Design review of an antibody Fv against daboiatoxin A chain

The target was the acidic phospholipase A2 daboiatoxin A chain from Daboia siamensis: NFFQFAEMIVKMTGKEAVHSYAIYGCYCGWGGQGKPQDATDRCCFVHDCCYGTVNDCNPKMATYSYSFENGDIVCGDNNLCLKTVCECDRAAAICLGQNVNTYDKNYENYAISHCTEESEQC

The starting Fv, with heavy (H:) and light (L:) chains each numbered sequentially, was: VH: QVQLVQSGAEVKKPGASVKVSCKGSGYTFTKHYIHWVRQAPGQRLEWIGEILPKDGDTKYNQKFKGRVTLTVDISASTAYMELSSLRSEDTAVYYCARINTDLTTEEDEDIWGQGTLVTVSS VL: DVVMTQSPLSLPVTPGEPASISCRSSQSLETSYFGNLLNWYLQKPGQSPQLLIYGASNRYSGVPDRFSGSGSGTDFTLKISRVEAEDVGVYYCMQYLQGPLTFGQGTKVEIK

Every structure here was computed, and every statement about binding comes from those predictions rather than from measurement.

Round 1 tried L:Asn58→Tyr in CDR-L2, which left the modelled likelihood of binding about the same. The asparagine already rested against target Phe3, and the larger aromatic side chain found no further partner. The starting design remained the running best.

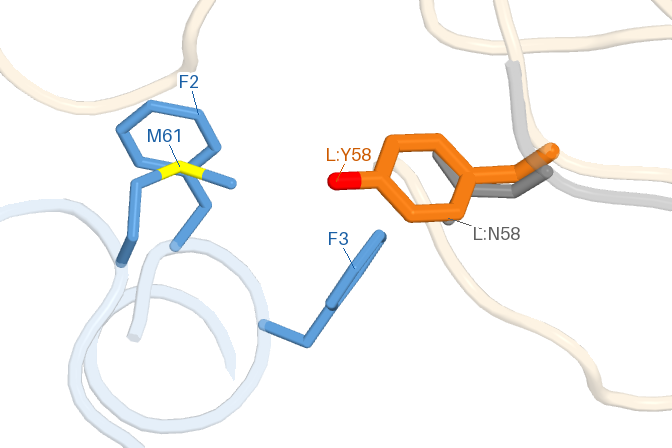
L:Asn58→Tyr, with the old side chain in gray, the new one in orange, and target Phe2, Phe3 and Met61 in blue. Dashes in these pictures mark polar contacts in a single prediction; the text counts only contacts that most of the models share.

In round 2, H:Lys59→Val in CDR-H2 made the design less likely to bind, by the model, and was dropped. The lysine had formed a salt bridge with target Glu108, whereas the short, uncharged valine made no lasting contact. The hydrogen bond from H:Tyr33 to target His19 also disappeared, and new contacts elsewhere apparently did not make up for these losses.

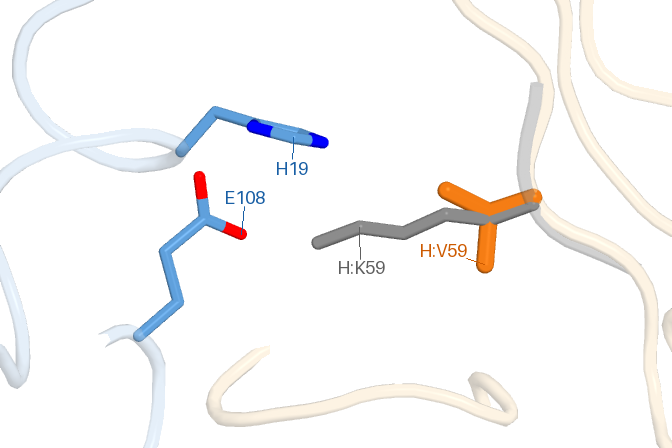
H:Lys59→Val with target His19 and Glu108.

Round 3 combined L:Tyr33→Lys + L:Asn58→Tyr, and the model found the pair slightly more likely to bind, making it the running best. In CDR-L1, L:Tyr33 had lain against target Phe5, Cys28, Cys44 and His47 and hydrogen-bonded to Asp48. Lysine kept the packing on target Phe5 and Cys44, hydrogen-bonded to His47 and formed a salt bridge with Asp48, matching a hydrocarbon stem and charged tip to a partly nonpolar, acidic site. L:Tyr58 now touched target Phe2 as well as Phe3. Since it had been neutral alone, the gain probably came from the lysine or from the combination.

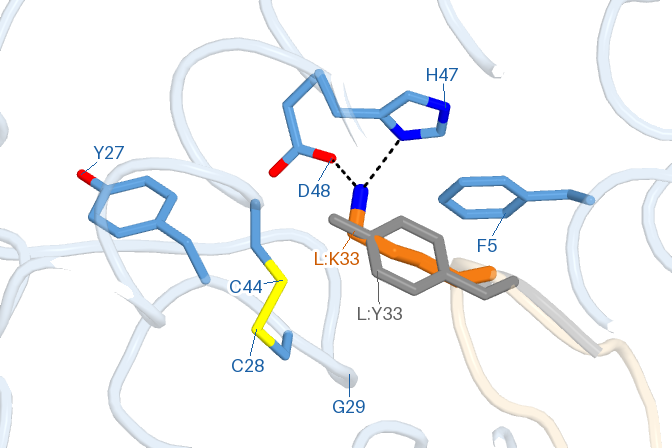
L:Tyr33→Lys among target Phe5, Cys28, Cys44, His47 and Asp48.

Round 4 made H:Tyr33→Trp in CDR-H1, with no real change in the predicted chance of binding. Tyrosine had packed against target Glu16 and His19 and hydrogen-bonded to the histidine. Tryptophan stayed on target His19 and bonded to Glu16 instead, which looked like an even trade. Tyrosine was retained.

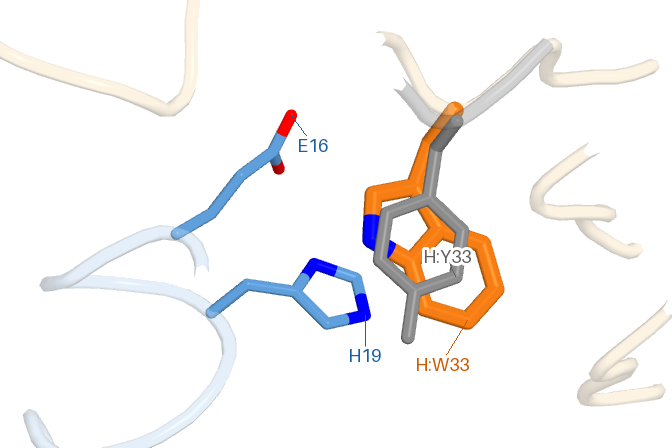
H:Tyr33→Trp beside target Glu16 and His19.

Round 5 introduced H:Asn100→Asp + H:Thr105→Ser + L:Ser32→Gln. The result was more likely to bind, by the model, and became the running best. L:Gln32 preserved the serine's backbone-to-backbone hydrogen bond with target Gly29 and reached Gly31, packing there and bonding to its backbone. In CDR-H3, neither replaced residue had held a contact; H:Ser105 still had none, and H:Asp100 sat near the like charge of target Glu16. Nearby, H:Thr101 gained packing on target Val18 and H:Asp102 a hydrogen bond to its backbone. Better engagement of the target's backbone may have helped, but no single mutation could be credited.

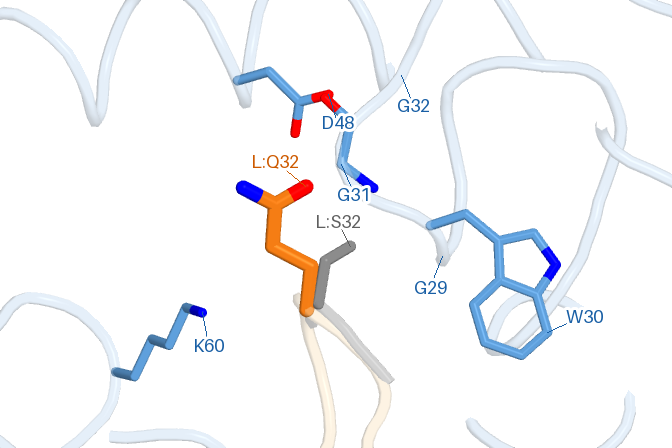
L:Ser32→Gln with target Gly29, Trp30, Gly31 and Lys60.

With H:Glu50→His + L:Lys33→His + L:Phe34→Tyr in round 6, predicted binding became far less likely, and the set was discarded. H:His50 only grazed target His19, to which the glutamate had hydrogen-bonded. L:His33 replaced the salt bridge to target Asp48 with a hydrogen bond. L:Tyr34 brought a hydroxyl into a largely nonpolar pocket and lost the phenylalanine's contacts with target Ala17 and Tyr21. Any of these could have contributed.

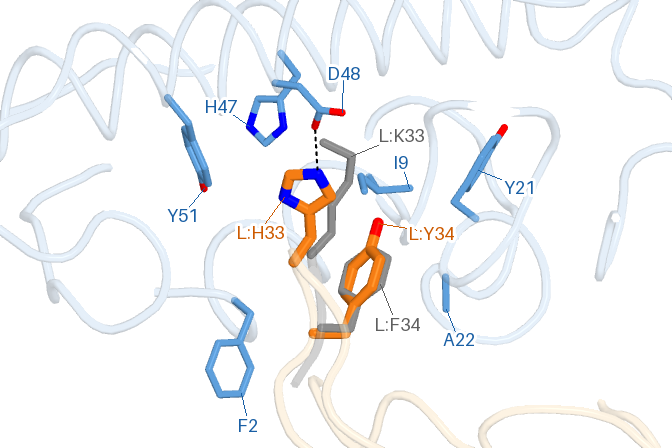
L:Phe34→Tyr and L:Lys33→His with target Ile9, Tyr21, Ala22, His47, Asp48 and Tyr51.

Round 7 paired L:Gln32→Glu + L:Tyr58→Asn, giving a design the model judged far less likely to bind, so neither was kept. The local contacts did not explain this: glutamate gave up the hydrogen bond to target Gly31 but gained a salt bridge with Lys60, and L:Asn58 still touched target Phe3. Farther off, H:Thr101 left target Val18 and H:Asp102 lost its bond to target Ala17. Given round 1, the glutamate was the likelier cause, perhaps because it placed a negative charge near target Asp48.

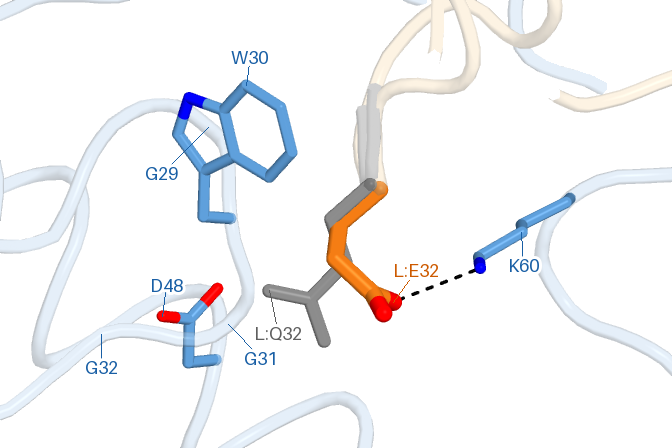
L:Gln32→Glu with target Gly29, Trp30, Gly31, Asp48 and Lys60.

After H:Thr104→Asp in round 8, the design was about as likely to bind as the running best, by the model. Both side chains leaned on target Phe3 from CDR-H3, and the added charge found no partner. The threonine stayed.

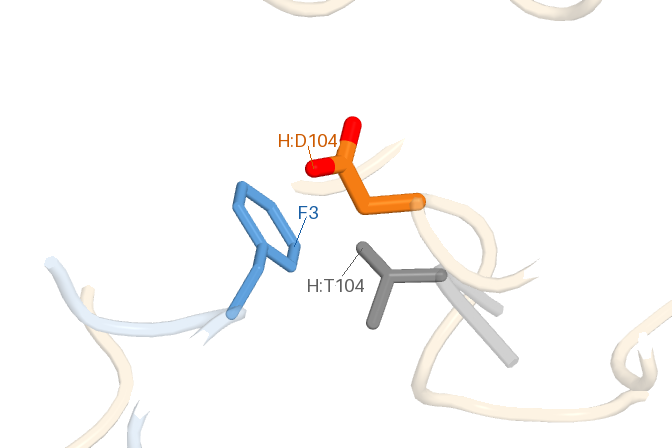
H:Thr104→Asp next to target Phe3.

Round 9 tested H:Asp102→Val + L:Leu37→Met, which sharply lowered the computed likelihood of binding and was set aside. The aspartate had hydrogen-bonded to the backbone of target Ala17 and Val18, despite the nearby negative charge of Glu16. A valine side chain cannot accept such bonds, and it packed on target Ala6 instead. L:Met37 kept the leucine's contact with target Val18, so losing the aspartate seemed the more probable cause, though it was not tested alone.

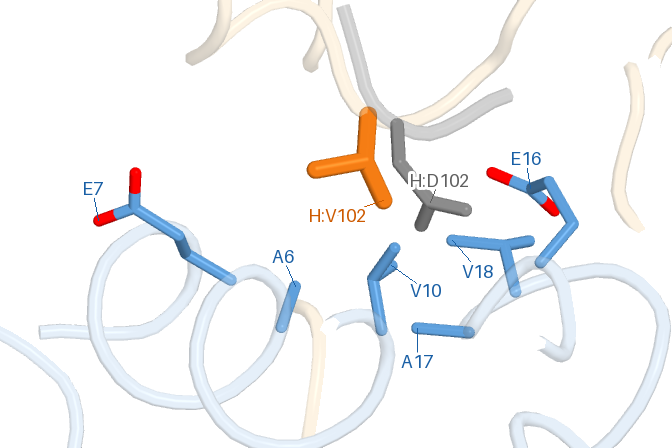
H:Asp102→Val with target Ala6, Val10, Glu16, Ala17 and Val18.

In round 10, L:Phe34→Val left the Fv far less likely to bind, by the model. The phenylalanine ring had filled a pocket lined by target Phe5, Ala6, Ile9, Ala17, Val18, Tyr21 and Ala22, of which valine reached only Val18 and Ala22. As a lone mutation, this was good evidence that the pocket needed a large hydrophobic group, and phenylalanine was retained.

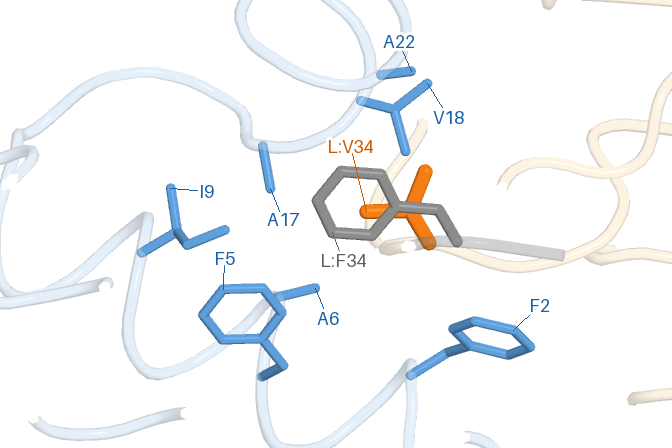
L:Phe34→Val among target Phe5, Ala6, Ile9, Ala17, Val18 and Ala22.

Round 11 made H:Leu103→Tyr in CDR-H3, which the model rated more likely to bind, and it joined the running best. Direct contacts explained little, since leucine had no steady partner by then and tyrosine merely brushed target Phe3. The benefit may have come from a shift in the loop, as neighbouring H:Thr104 now settled against target Ala6 and Glu7. H:Tyr33 also regained its packing on target Glu16.

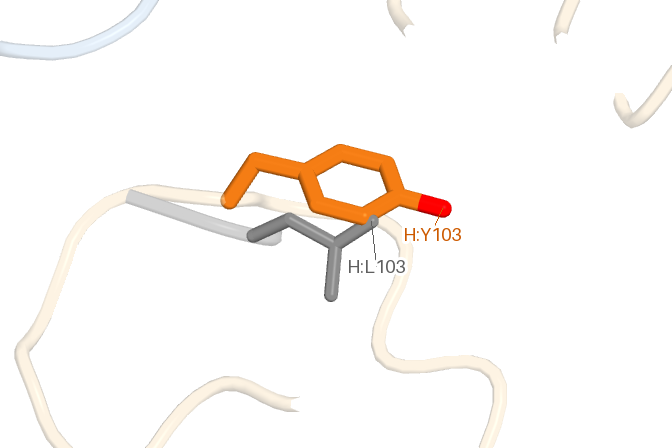
H:Leu103→Tyr, with no target residue near enough to draw.

L:Gln32→Phe, in round 12, made binding neither more nor less likely in the model and was not adopted. Both residues lay along target Gly29, Trp30 and Gly31 and kept the main-chain hydrogen bond with Gly29. The ring exchanged a hydrogen bond to target Lys60 for packing against it, suggesting that quite different uncharged side chains could cover this loop.

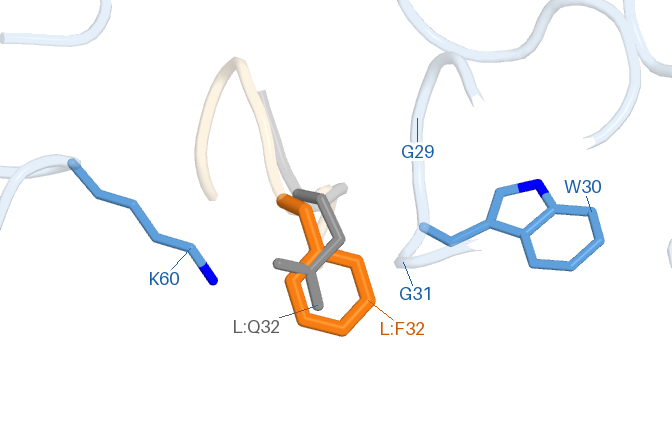
L:Gln32→Phe with target Gly29, Trp30, Gly31 and Lys60.

Round 13 brought L:Lys33→Leu + L:Tyr96→Phe, and the design was predicted to be far less likely to bind. Leucine packed on target Phe5, Tyr21 and Cys28 but offered nothing polar to His47 or Asp48. In CDR-L3, L:Phe96 still met target Val18 without the tyrosine's hydroxyl, while CDR-H3 lost contacts with target Ala17 and Val18. The two effects could not be separated, and both mutations were dropped.

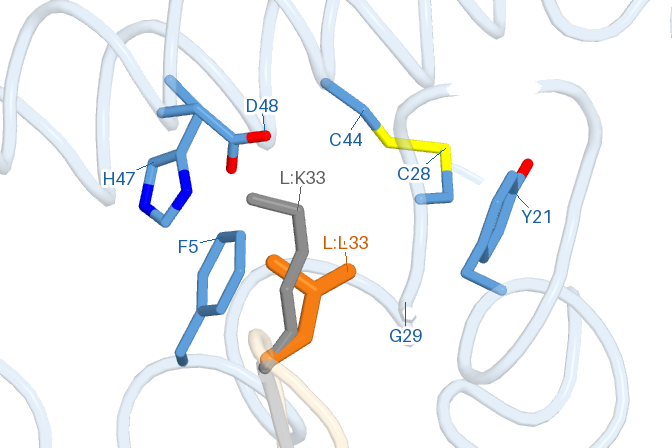
L:Lys33→Leu with target Phe5, Tyr21, Cys28, His47 and Asp48.

Round 14 tried L:Gly99→Ala in CDR-L3, and the modelled chance of binding held about level. Neither residue engaged the target, and contacts elsewhere were unchanged. The running best kept its glycine.

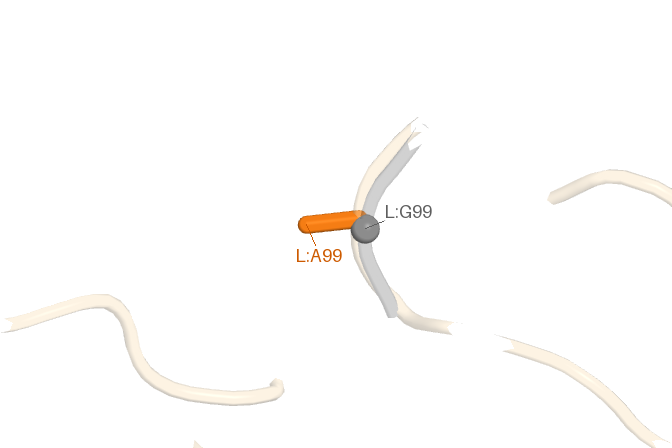
L:Gly99→Ala, with no target residue within drawing range.

In round 15, L:Tyr96→Trp made binding far less likely, by the model, and was rejected. Tryptophan touched target Val18 just as tyrosine had, so its own contact did not account for the fall. However, H:Thr101 came away from target Val18 and H:Thr104 from target Ala6. The bulkier ring, or the missing hydroxyl, may have disturbed how CDR-H3 was seated.

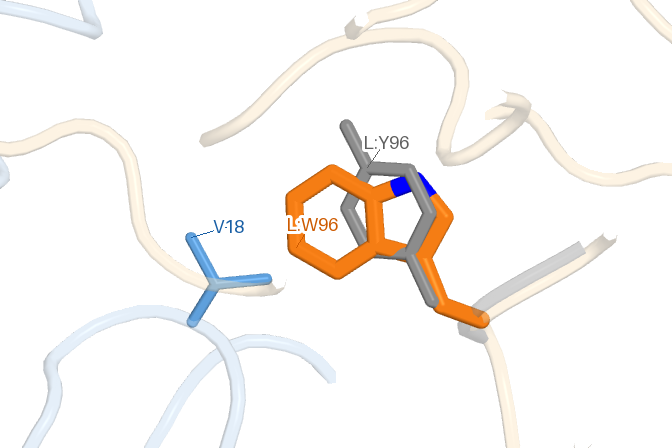
L:Tyr96→Trp beside target Val18.

Round 16 tested L:Lys33→Asn, which proved about equally likely to bind in the prediction. Asparagine kept only the contact with target Phe5, giving up Cys44, His47 and the salt bridge to Asp48. L:Gln32 picked up a hydrogen bond to target Asp48, which may have compensated. The salt bridge therefore appeared dispensable, although lysine remained in the running best.

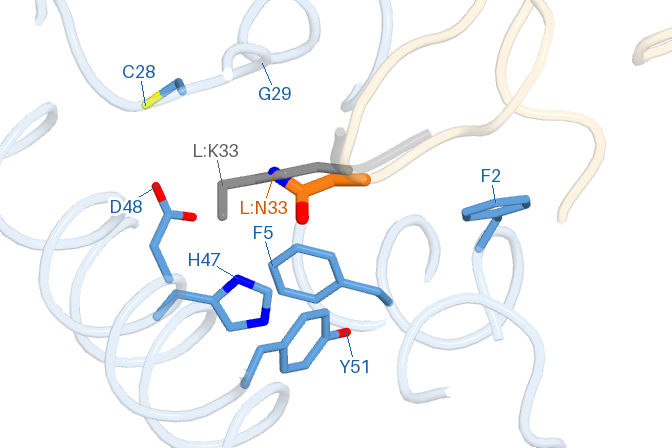
L:Lys33→Asn with target Phe5, Gly29, His47 and Asp48.

Round 17 combined H:Thr104→Val + L:Tyr58→Asn + L:Leu101→Trp, with little net effect on the computed likelihood of binding. Valine touched target Phe3 and Glu7, where threonine had touched Ala6 and Glu7. L:Asn58 stayed on target Phe3, and neither residue at L:101 held a contact. Offsetting effects could not be excluded, and none of these mutations was carried forward.

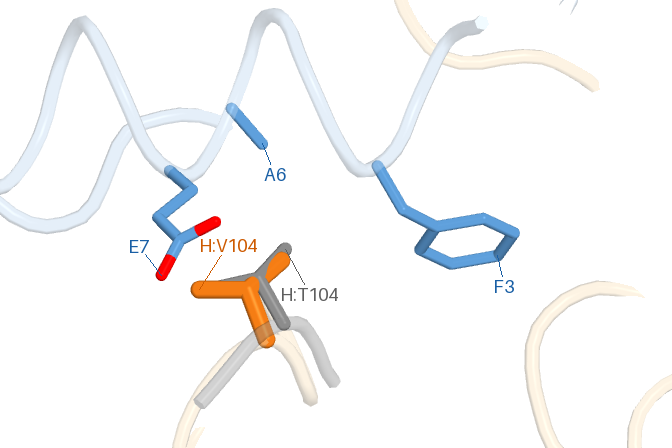
H:Thr104→Val with target Phe3, Ala6 and Glu7.

Round 18 applied H:Thr101→Met + H:Asp102→Tyr + L:Lys33→Arg; by the model, this design was far less likely to bind, and it was discarded. Methionine added target Glu16 to the contact with Val18, and arginine kept the salt bridge to target Asp48 while bonding to the backbone of Tyr27 and Cys44. H:Tyr102 packed on target Phe2, Phe3, Ala6 and Val18 but forfeited the aspartate's backbone hydrogen bonds. That loss, shared with round 9, was a plausible cause, though crowding by the larger side chains was also possible.

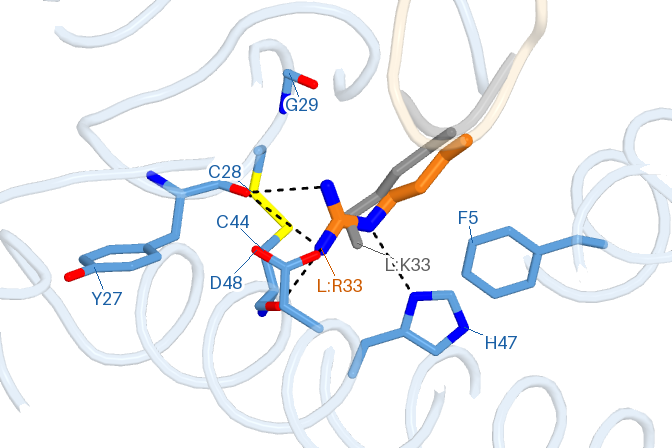
L:Lys33→Arg with target Phe5, Tyr27, Cys44, His47 and Asp48.

Round 19 made L:Leu101→Phe in CDR-L3, which was slightly more likely to bind, by the model, and was kept. Neither side chain had a steady contact with the target, so the interface offered no explanation. A small change in packing within the Fv was one possibility.

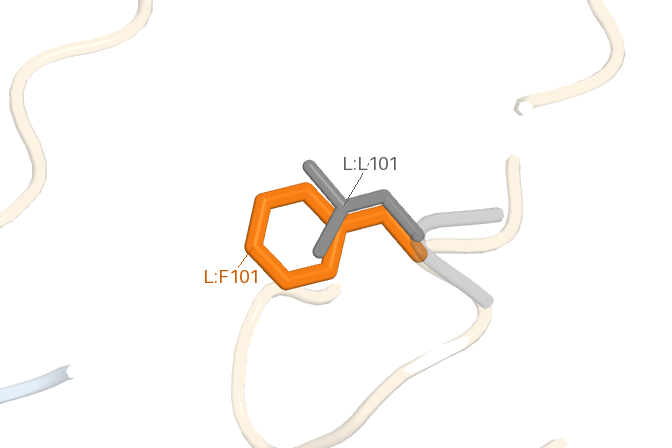
L:Leu101→Phe, with no target residue close enough to show.

That design was the best overall and was predicted to be far more likely to bind than the start, with a confidently modelled interface. It carried H:Asn100→Asp + H:Leu103→Tyr + H:Thr105→Ser + L:Ser32→Gln + L:Tyr33→Lys + L:Asn58→Tyr + L:Leu101→Phe.

Its sequence was: VH: QVQLVQSGAEVKKPGASVKVSCKGSGYTFTKHYIHWVRQAPGQRLEWIGEILPKDGDTKYNQKFKGRVTLTVDISASTAYMELSSLRSEDTAVYYCARIDTDYTSEEDEDIWGQGTLVTVSS VL: DVVMTQSPLSLPVTPGEPASISCRSSQSLETQKFGNLLNWYLQKPGQSPQLLIYGASYRYSGVPDRFSGSGSGTDFTLKISRVEAEDVGVYYCMQYLQGPFTFGQGTKVEIK

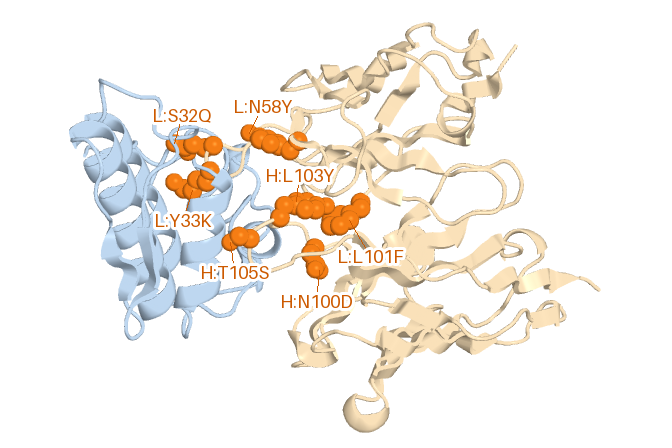
The whole final complex, with the target in pale blue, the binder in pale orange and the side chains that differ from the start as orange spheres.

For this target, the predictions favored an interface carried by CDR-L1 and CDR-H3. The clearest preferences were phenylalanine at L:34, filling the nonpolar pocket around target Ile9, Ala17 and Tyr21, and tyrosine at L:96 against target Val18. They favored a polar residue at L:33 near target Asp48, with lysine and asparagine comparable, and an uncharged one at L:32, either glutamine or phenylalanine. On the heavy chain, they favored lysine at H:59 opposite target Glu108, tyrosine at H:103 and, on evidence from combined mutations only, aspartate at H:102 to bond with the backbone of target Ala17 and Val18. Phenylalanine at L:101 added a little, while H:33, H:104, L:58 and L:99 each tolerated a substitution.

The changes to avoid, by the model, were a small side chain at L:34, tryptophan at L:96 and loss of the lysine at H:59. Less certainly, the predictions also disfavored an acid at L:32, a purely nonpolar residue at L:33, and trading the hydrogen bonds of H:Asp102 for hydrophobic packing.